Engineer: The target is an acyl carrier protein from Gammaproteobacteria: MSTVNVSQILEAIENANLVADVTALDLDKPLRDQGIDSLDFSGVLFNVEEAFGIEIPDDDIDGIQTINQIVTYVNAKV

The starting design is an antibody Fv: VH: QVQLVQSGAEVRKPGASVTVSCKTSGYTFTNSYIVWVRQAPGQGLEWMGVIIAPVGKAYFAQKFKGRVTLTRDTSTSTVFMELSSLRSDDTAIYYCARSGFVEADDDYFEKIIFWGQGTLVTVSS VL: DIVMTQSPLSLPVTPGEAASISCRSSQSLLDSDGYNYLDWYLQKPGQSPQLLIYLASNRLTGVPHRFSGSGSGTEFTLKISRVEAEDVGVYYCMQDLKPITFGQGTKVEIK

Predicted structure:
Amino acid sequence: MSTVNVSQILEAIENANLVADVTALDLDKPLRDQGIDSLDFSGVLFNVEEAFGIEIPDDDIDGIQTINQIVTYVNAKV
Amino acid sequence: QVQLVQSGAEVRKPGASVTVSCKTSGYTFTNSYIVWVRQAPGQGLEWMGVIIAPVGKAYFAQKFKGRVTLTRDTSTSTVFMELSSLRSDDTAIYYCARSGFVEADDDYFEKIIFWGQGTLVTVSS
Amino acid sequence: DIVMTQSPLSLPVTPGEAASISCRSSQSLLDSDGYNYLDWYLQKPGQSPQLLIYLASNRLTGVPHRFSGSGSGTEFTLKISRVEAEDVGVYYCMQDLKPITFGQGTKVEIK
């Protein structure tokens, strides 16, 4: 399993340069409900894929809408 | 409080299949992964696989690929483990366990914290 | 797979004495984030495993301070400074840097 903490996911989101202040994000609220549109969300997921060397199939996206869900997905993926 | 309640003990013959359920309670089912771990009598702990609760995708230890299936039902916060083509050496207590977040140095890490009570599966001819 | 090797496998202790359990991994558990992905579990007789120590040295909330973890890389130690009757059971080290593997367990008994 890969090993990530919350700060590493926030850093990947910050490095996408799509959010003004990652520390203001609610960890359990969908990113789309926090001012991140569908294009920006795709950019976030791309940066997560690149930062952690994983591939996120389209079929999985509906289950990874919050920061905590992204952390769980990356941590459990083998 | 997070709780995991597993289904009751099972007896099976070699070649059969068994399904063990694991009902979780708590507000964050979709923010966790659930692992399955077994323990043969007098033996240690053996990881079988993991299911990502929000997605339903599962990964397995190589030893169990092809024989174990993990599924979940988000509406009931329940995960299911099916082990097929049972052999006598599959006799064990089967545990489900759920992740949660813990703190180290003002950061949060996901670790396996919450365990079900275990389900004895006996495989005998 | 990362192989986890515990020693000793059986540890009879006198009540009130210290106990020390070693865990060795076949690969380094120290990740690029500076943390060792090594956890310790206790399984008391007739019970499910319970997490004691995570990331080599961090006690889970509610775990008595007589439990301490140390080590880095491939060598780790769990210490119990003053063993009590409630500490009997089997102790497992576990790594989750890669697909999960457990040590064989160390059975701690009061003699």

How does it sit?

Analyst: All structures and binding outcomes here are computer predictions, not measurements. Numbering is sequential along each chain; I mark antibody residues heavy or light, and the rest are the target's.

Heavy Phe101, in CDR-H3, rests on Val6, Asn68 and Val71, while heavy Glu110 hydrogen-bonds to Thr72 and Asn75. CDR-H2 covers Tyr73 and Ala76 and forms a salt bridge with Asp60. The light chain meets the target's N-terminus.

Engineer: What does heavy V50G+I52R do?

Analyst: The modelled interface deteriorates sharply. In CDR-H2, heavy Ile52 lies against Tyr73 and Ala76, and heavy Val50 grazes Ala76. The mutant has no reliable placement. A long, charged arginine may suit that nonpolar patch poorly, though the glycine could also contribute.

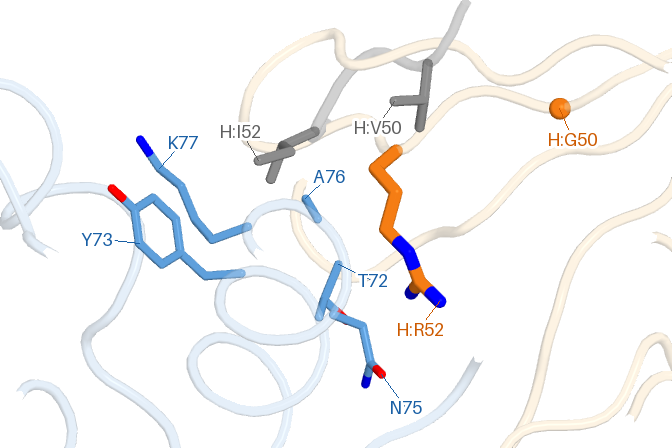
Heavy V50G+I52R near Tyr73 and Ala76, with old side chains gray, new ones orange and target residues blue. Here and below, any dashes link polar atoms that lie close in one sampled model; only those that persist from model to model count as bonds in the text.

Engineer: And heavy V55S+F101I with light Y37Q?

Analyst: There is a large deterioration, with no dependable pose. Beforehand, heavy Val55 touches Asp60, Gly63 and Tyr73, heavy Phe101 covers Val6 and Val71, and light Tyr37 meets Thr3. Removing two rings and a nonpolar contact plausibly costs too much packing.

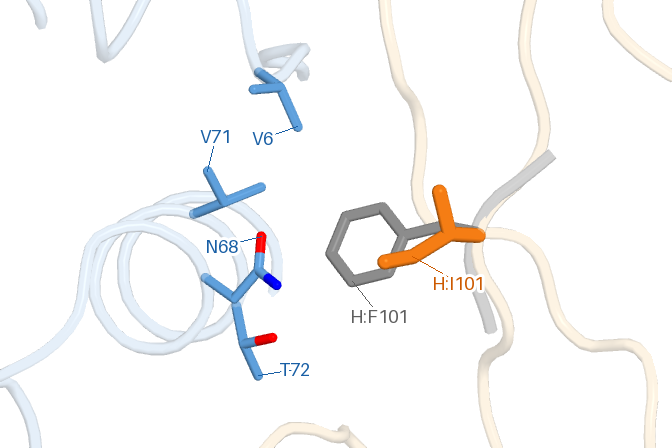
Heavy F101I laid onto the earlier pose, beside Val6, Asn68 and Val71.

Engineer: What about heavy P54V with light D33N?

Analyst: The modelled interface improves, and this becomes the working design. Heavy Val54 keeps proline's contact with Gln69 but leaves Gly63. Light Asn33 brushes Thr3, where the aspartate brushes Asn5 and Gln8. Elsewhere, heavy Asn31 gains a hydrogen bond to Gln69 and light Pro99 reaches Val78. The loops may settle better, but neither mutation can take sole credit.

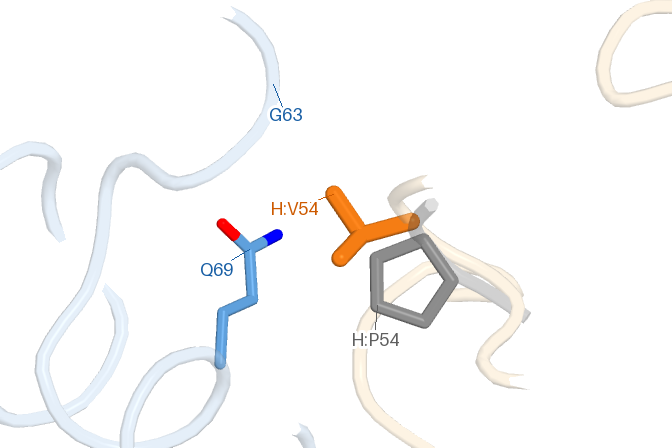
Heavy P54V beside Gly63 and Gln69.

Engineer: How does heavy F101Y with light Y37F fare?

Analyst: The interface deteriorates in the model. Heavy Tyr101 keeps the ring's packing and adds a hydrogen bond to the Asn68 backbone. Light Phe37 stays against Ser2 and Thr3 but loses the bond to the Thr3 backbone. This exchange doesn't reveal which mutation is responsible.

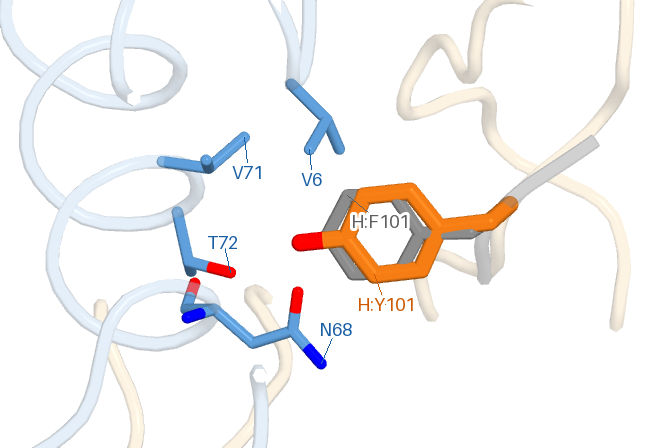
Heavy F101Y among Val6, Asn68 and Val71.

Engineer: What happens with heavy Y33W?

Analyst: The modelled interface deteriorates. Heavy Tyr33, in CDR-H1, contacts Met1, Thr72 and Ala76 and hydrogen-bonds to Ser2. Tryptophan loses that bond and Ala76, and heavy Tyr59 lets go of Lys77, suggesting the larger ring displaces its neighbours.

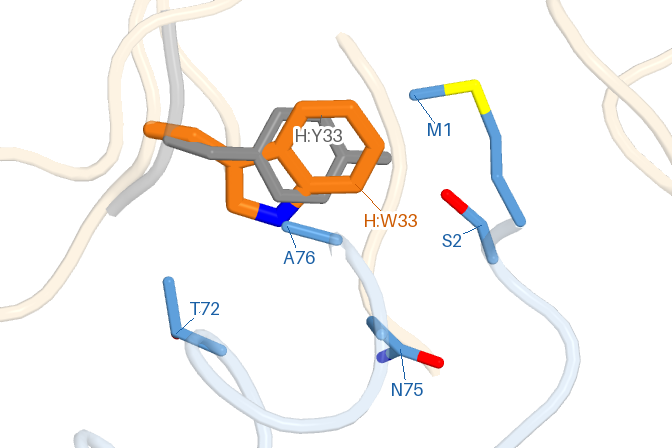
Heavy Y33W with Met1, Ser2, Thr72 and Ala76.

Engineer: And heavy K57Q+Y59F+F101M?

Analyst: The predicted interface deteriorates severely, leaving the pose uncertain. The mutations remove the charge pairing heavy Lys57 with Asp60, the hydroxyl of heavy Tyr59, which bonds to Lys77, and the ring over Val6 and Val71. Any of these could matter.

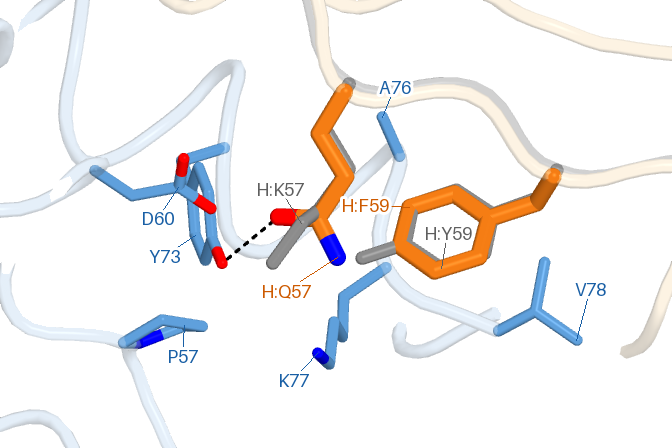
Heavy K57Q+Y59F near Asp60, Ala76 and Lys77.

Engineer: What comes of heavy V50T+F101A?

Analyst: A steep deterioration, and the mutant cannot be placed reliably. Threonine adds polarity where heavy Val50 now touches Met1, and alanine is probably too short to cover Val6, Asn68 and Val71.

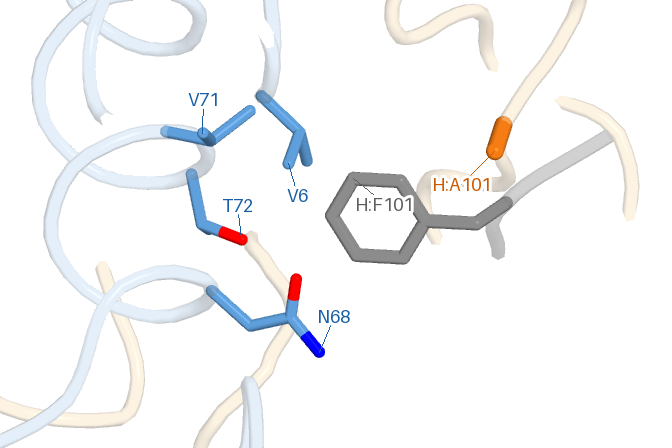
Heavy F101A facing Val6, Asn68 and Val71.

Engineer: How about heavy Y33L+F101L with light P99L?

Analyst: The modelled interface deteriorates greatly. Leucines replace the rings against Thr72 and Val71 and the proline against Val78. Without a trustworthy pose, the cause stays unresolved.

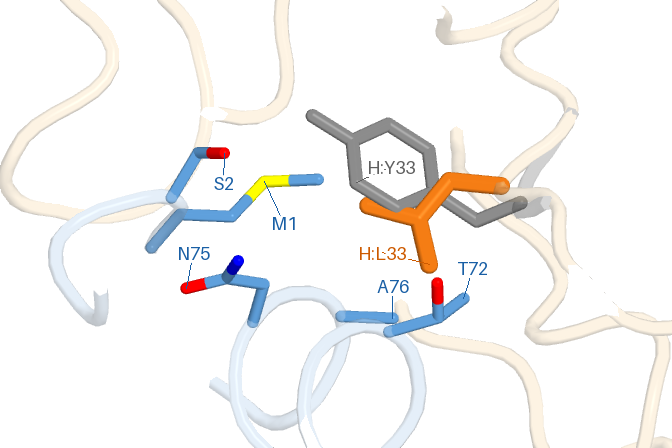
Heavy Y33L laid onto the earlier pose, near Met1, Thr72 and Ala76.

Engineer: And heavy Y33V with light Y37E?

Analyst: The modelled interface holds about level. Heavy Val33 only skims Thr72, giving up tyrosine's wider contacts. Light Glu37 hydrogen-bonds to Ser2 instead of the Thr3 backbone. New contacts from heavy Asn31 to Thr66 and Asn68 may compensate. The working design stays.

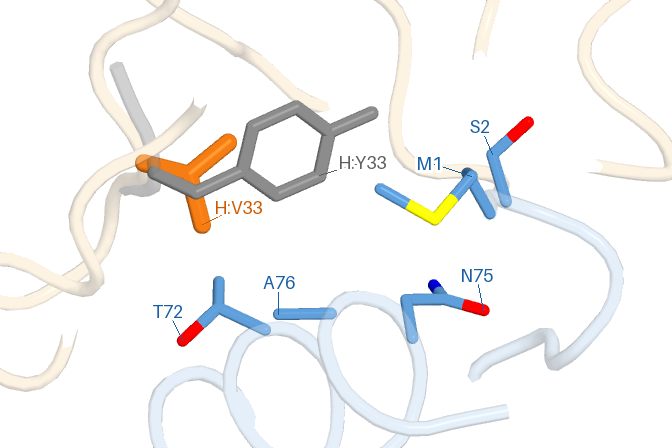
Heavy Y33V with Met1, Ser2 and Thr72.

Engineer: What does heavy Y33L do alone?

Analyst: The prediction is essentially unchanged, so the mutant isn't kept. Leucine retains Thr72 but drops Met1, Ser2 and Ala76. The ring appears dispensable, so this mutation alone doesn't explain the triple-leucine result.

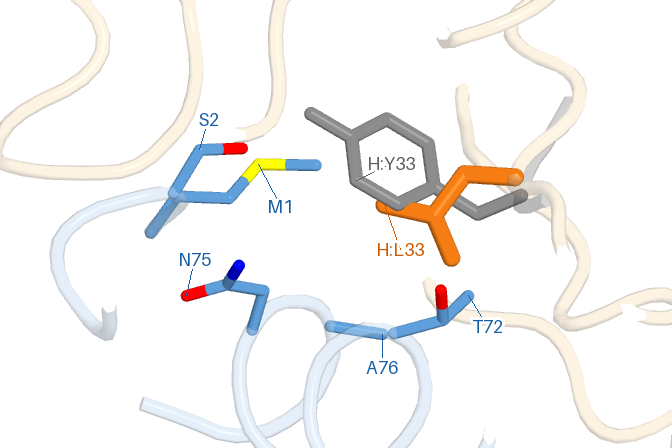
Heavy Y33L beside Thr72 and Ala76.

Engineer: And heavy Y33L+F101Y+E110L?

Analyst: The modelled interface improves, making this the working design. Heavy Leu33 rests on Thr72, and heavy Tyr101 adds a hydrogen bond to Asn68 while keeping its packing. Heavy Leu110 trades glutamate's hydrogen bonds to Ser2, Thr72 and Asn75 for packing against Val71, Thr72 and Asn75. Leucine may cover this helix without the cost of burying a charge.

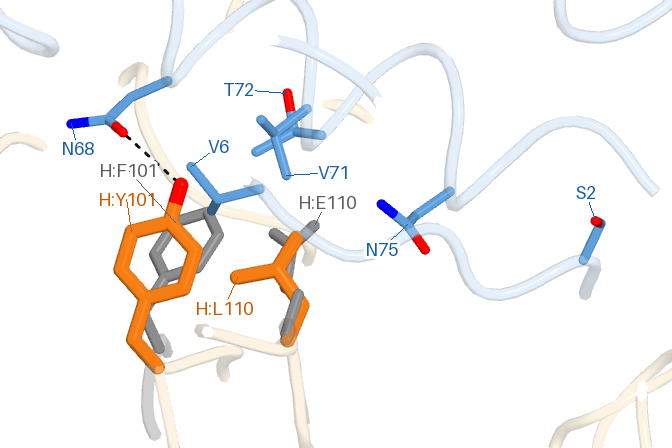
Heavy F101Y+E110L with Val6, Asn68, Val71, Thr72 and Asn75.

Engineer: What about the reversal, heavy L110E?

Analyst: The modelled interface deteriorates sharply. Glutamate regains its bonds to Thr72 and Asn75 but loses Val71, and heavy Tyr101 loses its bond to Asn68. This isolates the leucine's value in this background: nonpolar coverage seems to outweigh those hydrogen bonds.

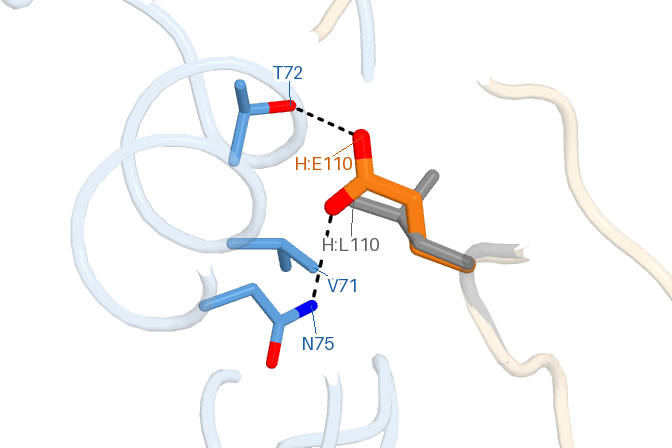
Heavy L110E against Val71, Thr72 and Asn75.

Engineer: How does heavy L33I+V54P+D107S turn out?

Analyst: It brings a large deterioration, with no credible pose. Heavy Asp107 hydrogen-bonds to Asn5 and Ser7, a network that a short, neutral serine may not sustain. The changes facing Thr72 and Gln69 could share the blame.

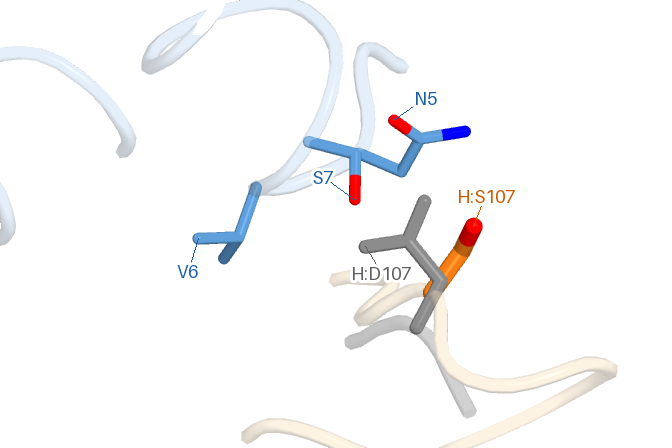
Heavy D107S laid onto the earlier pose, beside Asn5, Val6 and Ser7.

Engineer: And heavy I52P?

Analyst: The predicted interface deteriorates badly. Proline keeps Ala76 but loses Tyr73. Heavy Lys57's salt bridge with Asp60 goes too, as do contacts with Gln69, so proline's constrained backbone may reshape CDR-H2.

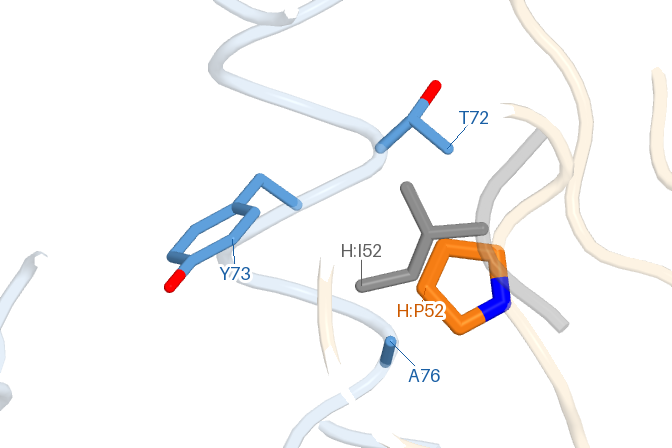
Heavy I52P near Tyr73 and Ala76.

Engineer: What does light Y37F do alone?

Analyst: The modelled interface improves, and the mutation joins the working design. This CDR-L1 ring still lies on Thr3 but no longer bonds to its backbone. The contacts don't explain the gain. Its earlier pairing with heavy F101Y goes the other way, so the surrounding sequence probably matters.

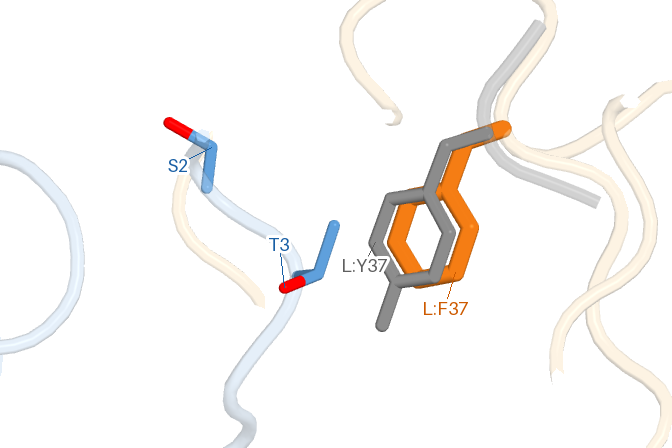
Light Y37F beside Ser2 and Thr3.

Engineer: How about heavy V55G with light F37T+D96F?

Analyst: The interface deteriorates in the prediction. Heavy Gly55 gives up Asp60 and Tyr73, and light Thr37 hardly reaches Thr3. Light Phe96 lies against Met1, Ser2 and Thr3, but the backbone bonds from light positions 96 and 97 to Met1 disappear. The new packing apparently fails to repay the losses.

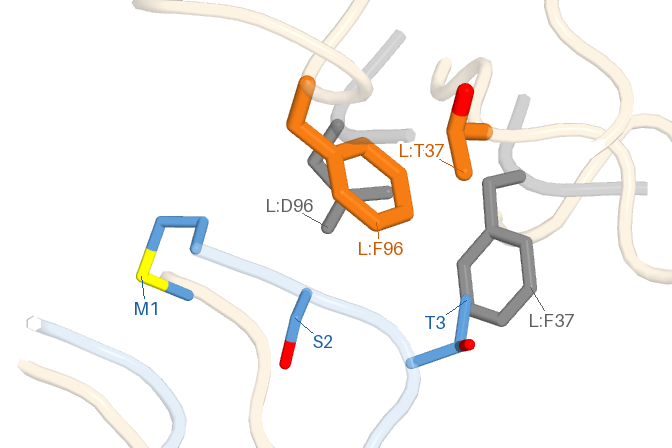
Light F37T+D96F with Met1, Ser2 and Thr3.

Engineer: And heavy S32Q+Y59N with light K98V?

Analyst: The modelled interface deteriorates. Heavy Asn59 replaces ring packing on Ala76 and Lys77 with a hydrogen bond to the Lys77 backbone. The other mutated positions make only glancing contact before and after, so the lost ring is a plausible, unproven cause.

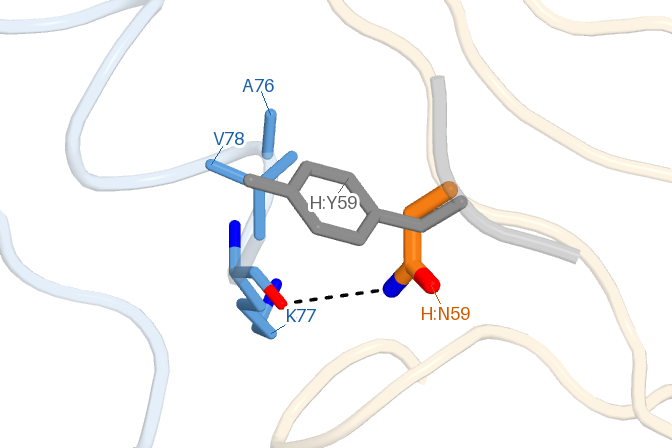
Heavy Y59N near Ala76, Lys77 and Val78.

Engineer: Which design comes out best?

Analyst: The one with heavy Y33L+P54V+F101Y+E110L and light D33N+Y37F, whose modelled interface is confidently placed and greatly improved over the start: VH: QVQLVQSGAEVRKPGASVTVSCKTSGYTFTNSLIVWVRQAPGQGLEWMGVIIAVVGKAYFAQKFKGRVTLTRDTSTSTVFMELSSLRSDDTAIYYCARSGYVEADDDYFLKIIFWGQGTLVTVSS VL: DIVMTQSPLSLPVTPGEAASISCRSSQSLLDSNGYNFLDWYLQKPGQSPQLLIYLASNRLTGVPHRFSGSGSGTEFTLKISRVEAEDVGVYYCMQDLKPITFGQGTKVEIK

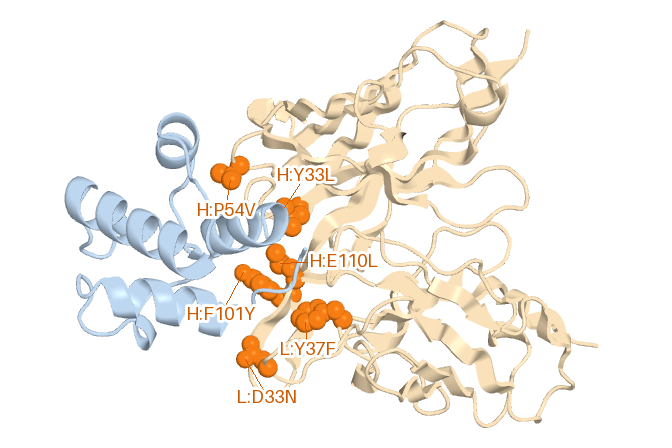
The final complex, with the target pale blue, the binder pale orange and side chains that differ from the start as orange spheres.

Engineer: What does this target want from a binder?

Analyst: The predictions favor nonpolar side chains along the target's last helix. Single mutations best support heavy Leu110 over Val71, Thr72 and Asn75, and heavy Ile52 on Tyr73 and Ala76. At the N-terminus, they support light Phe37 against Thr3 in the later background.

Aromatic rings also seem favored at heavy 101, over Val6 and Val71, and heavy 59, over Ala76 and Lys77, though that evidence comes from combined mutations. The same caution applies to heavy Val55 and to the polar anchors: heavy Asp107 with Asn5 and Ser7, heavy Lys57 with Asp60, and the CDR-L3 backbone with Met1. Heavy 33 tolerates a smaller aliphatic side chain.

The predictions argue against tryptophan at heavy 33, proline at heavy 52, a return to glutamate at heavy 110, and combinations that remove the ring at heavy 101.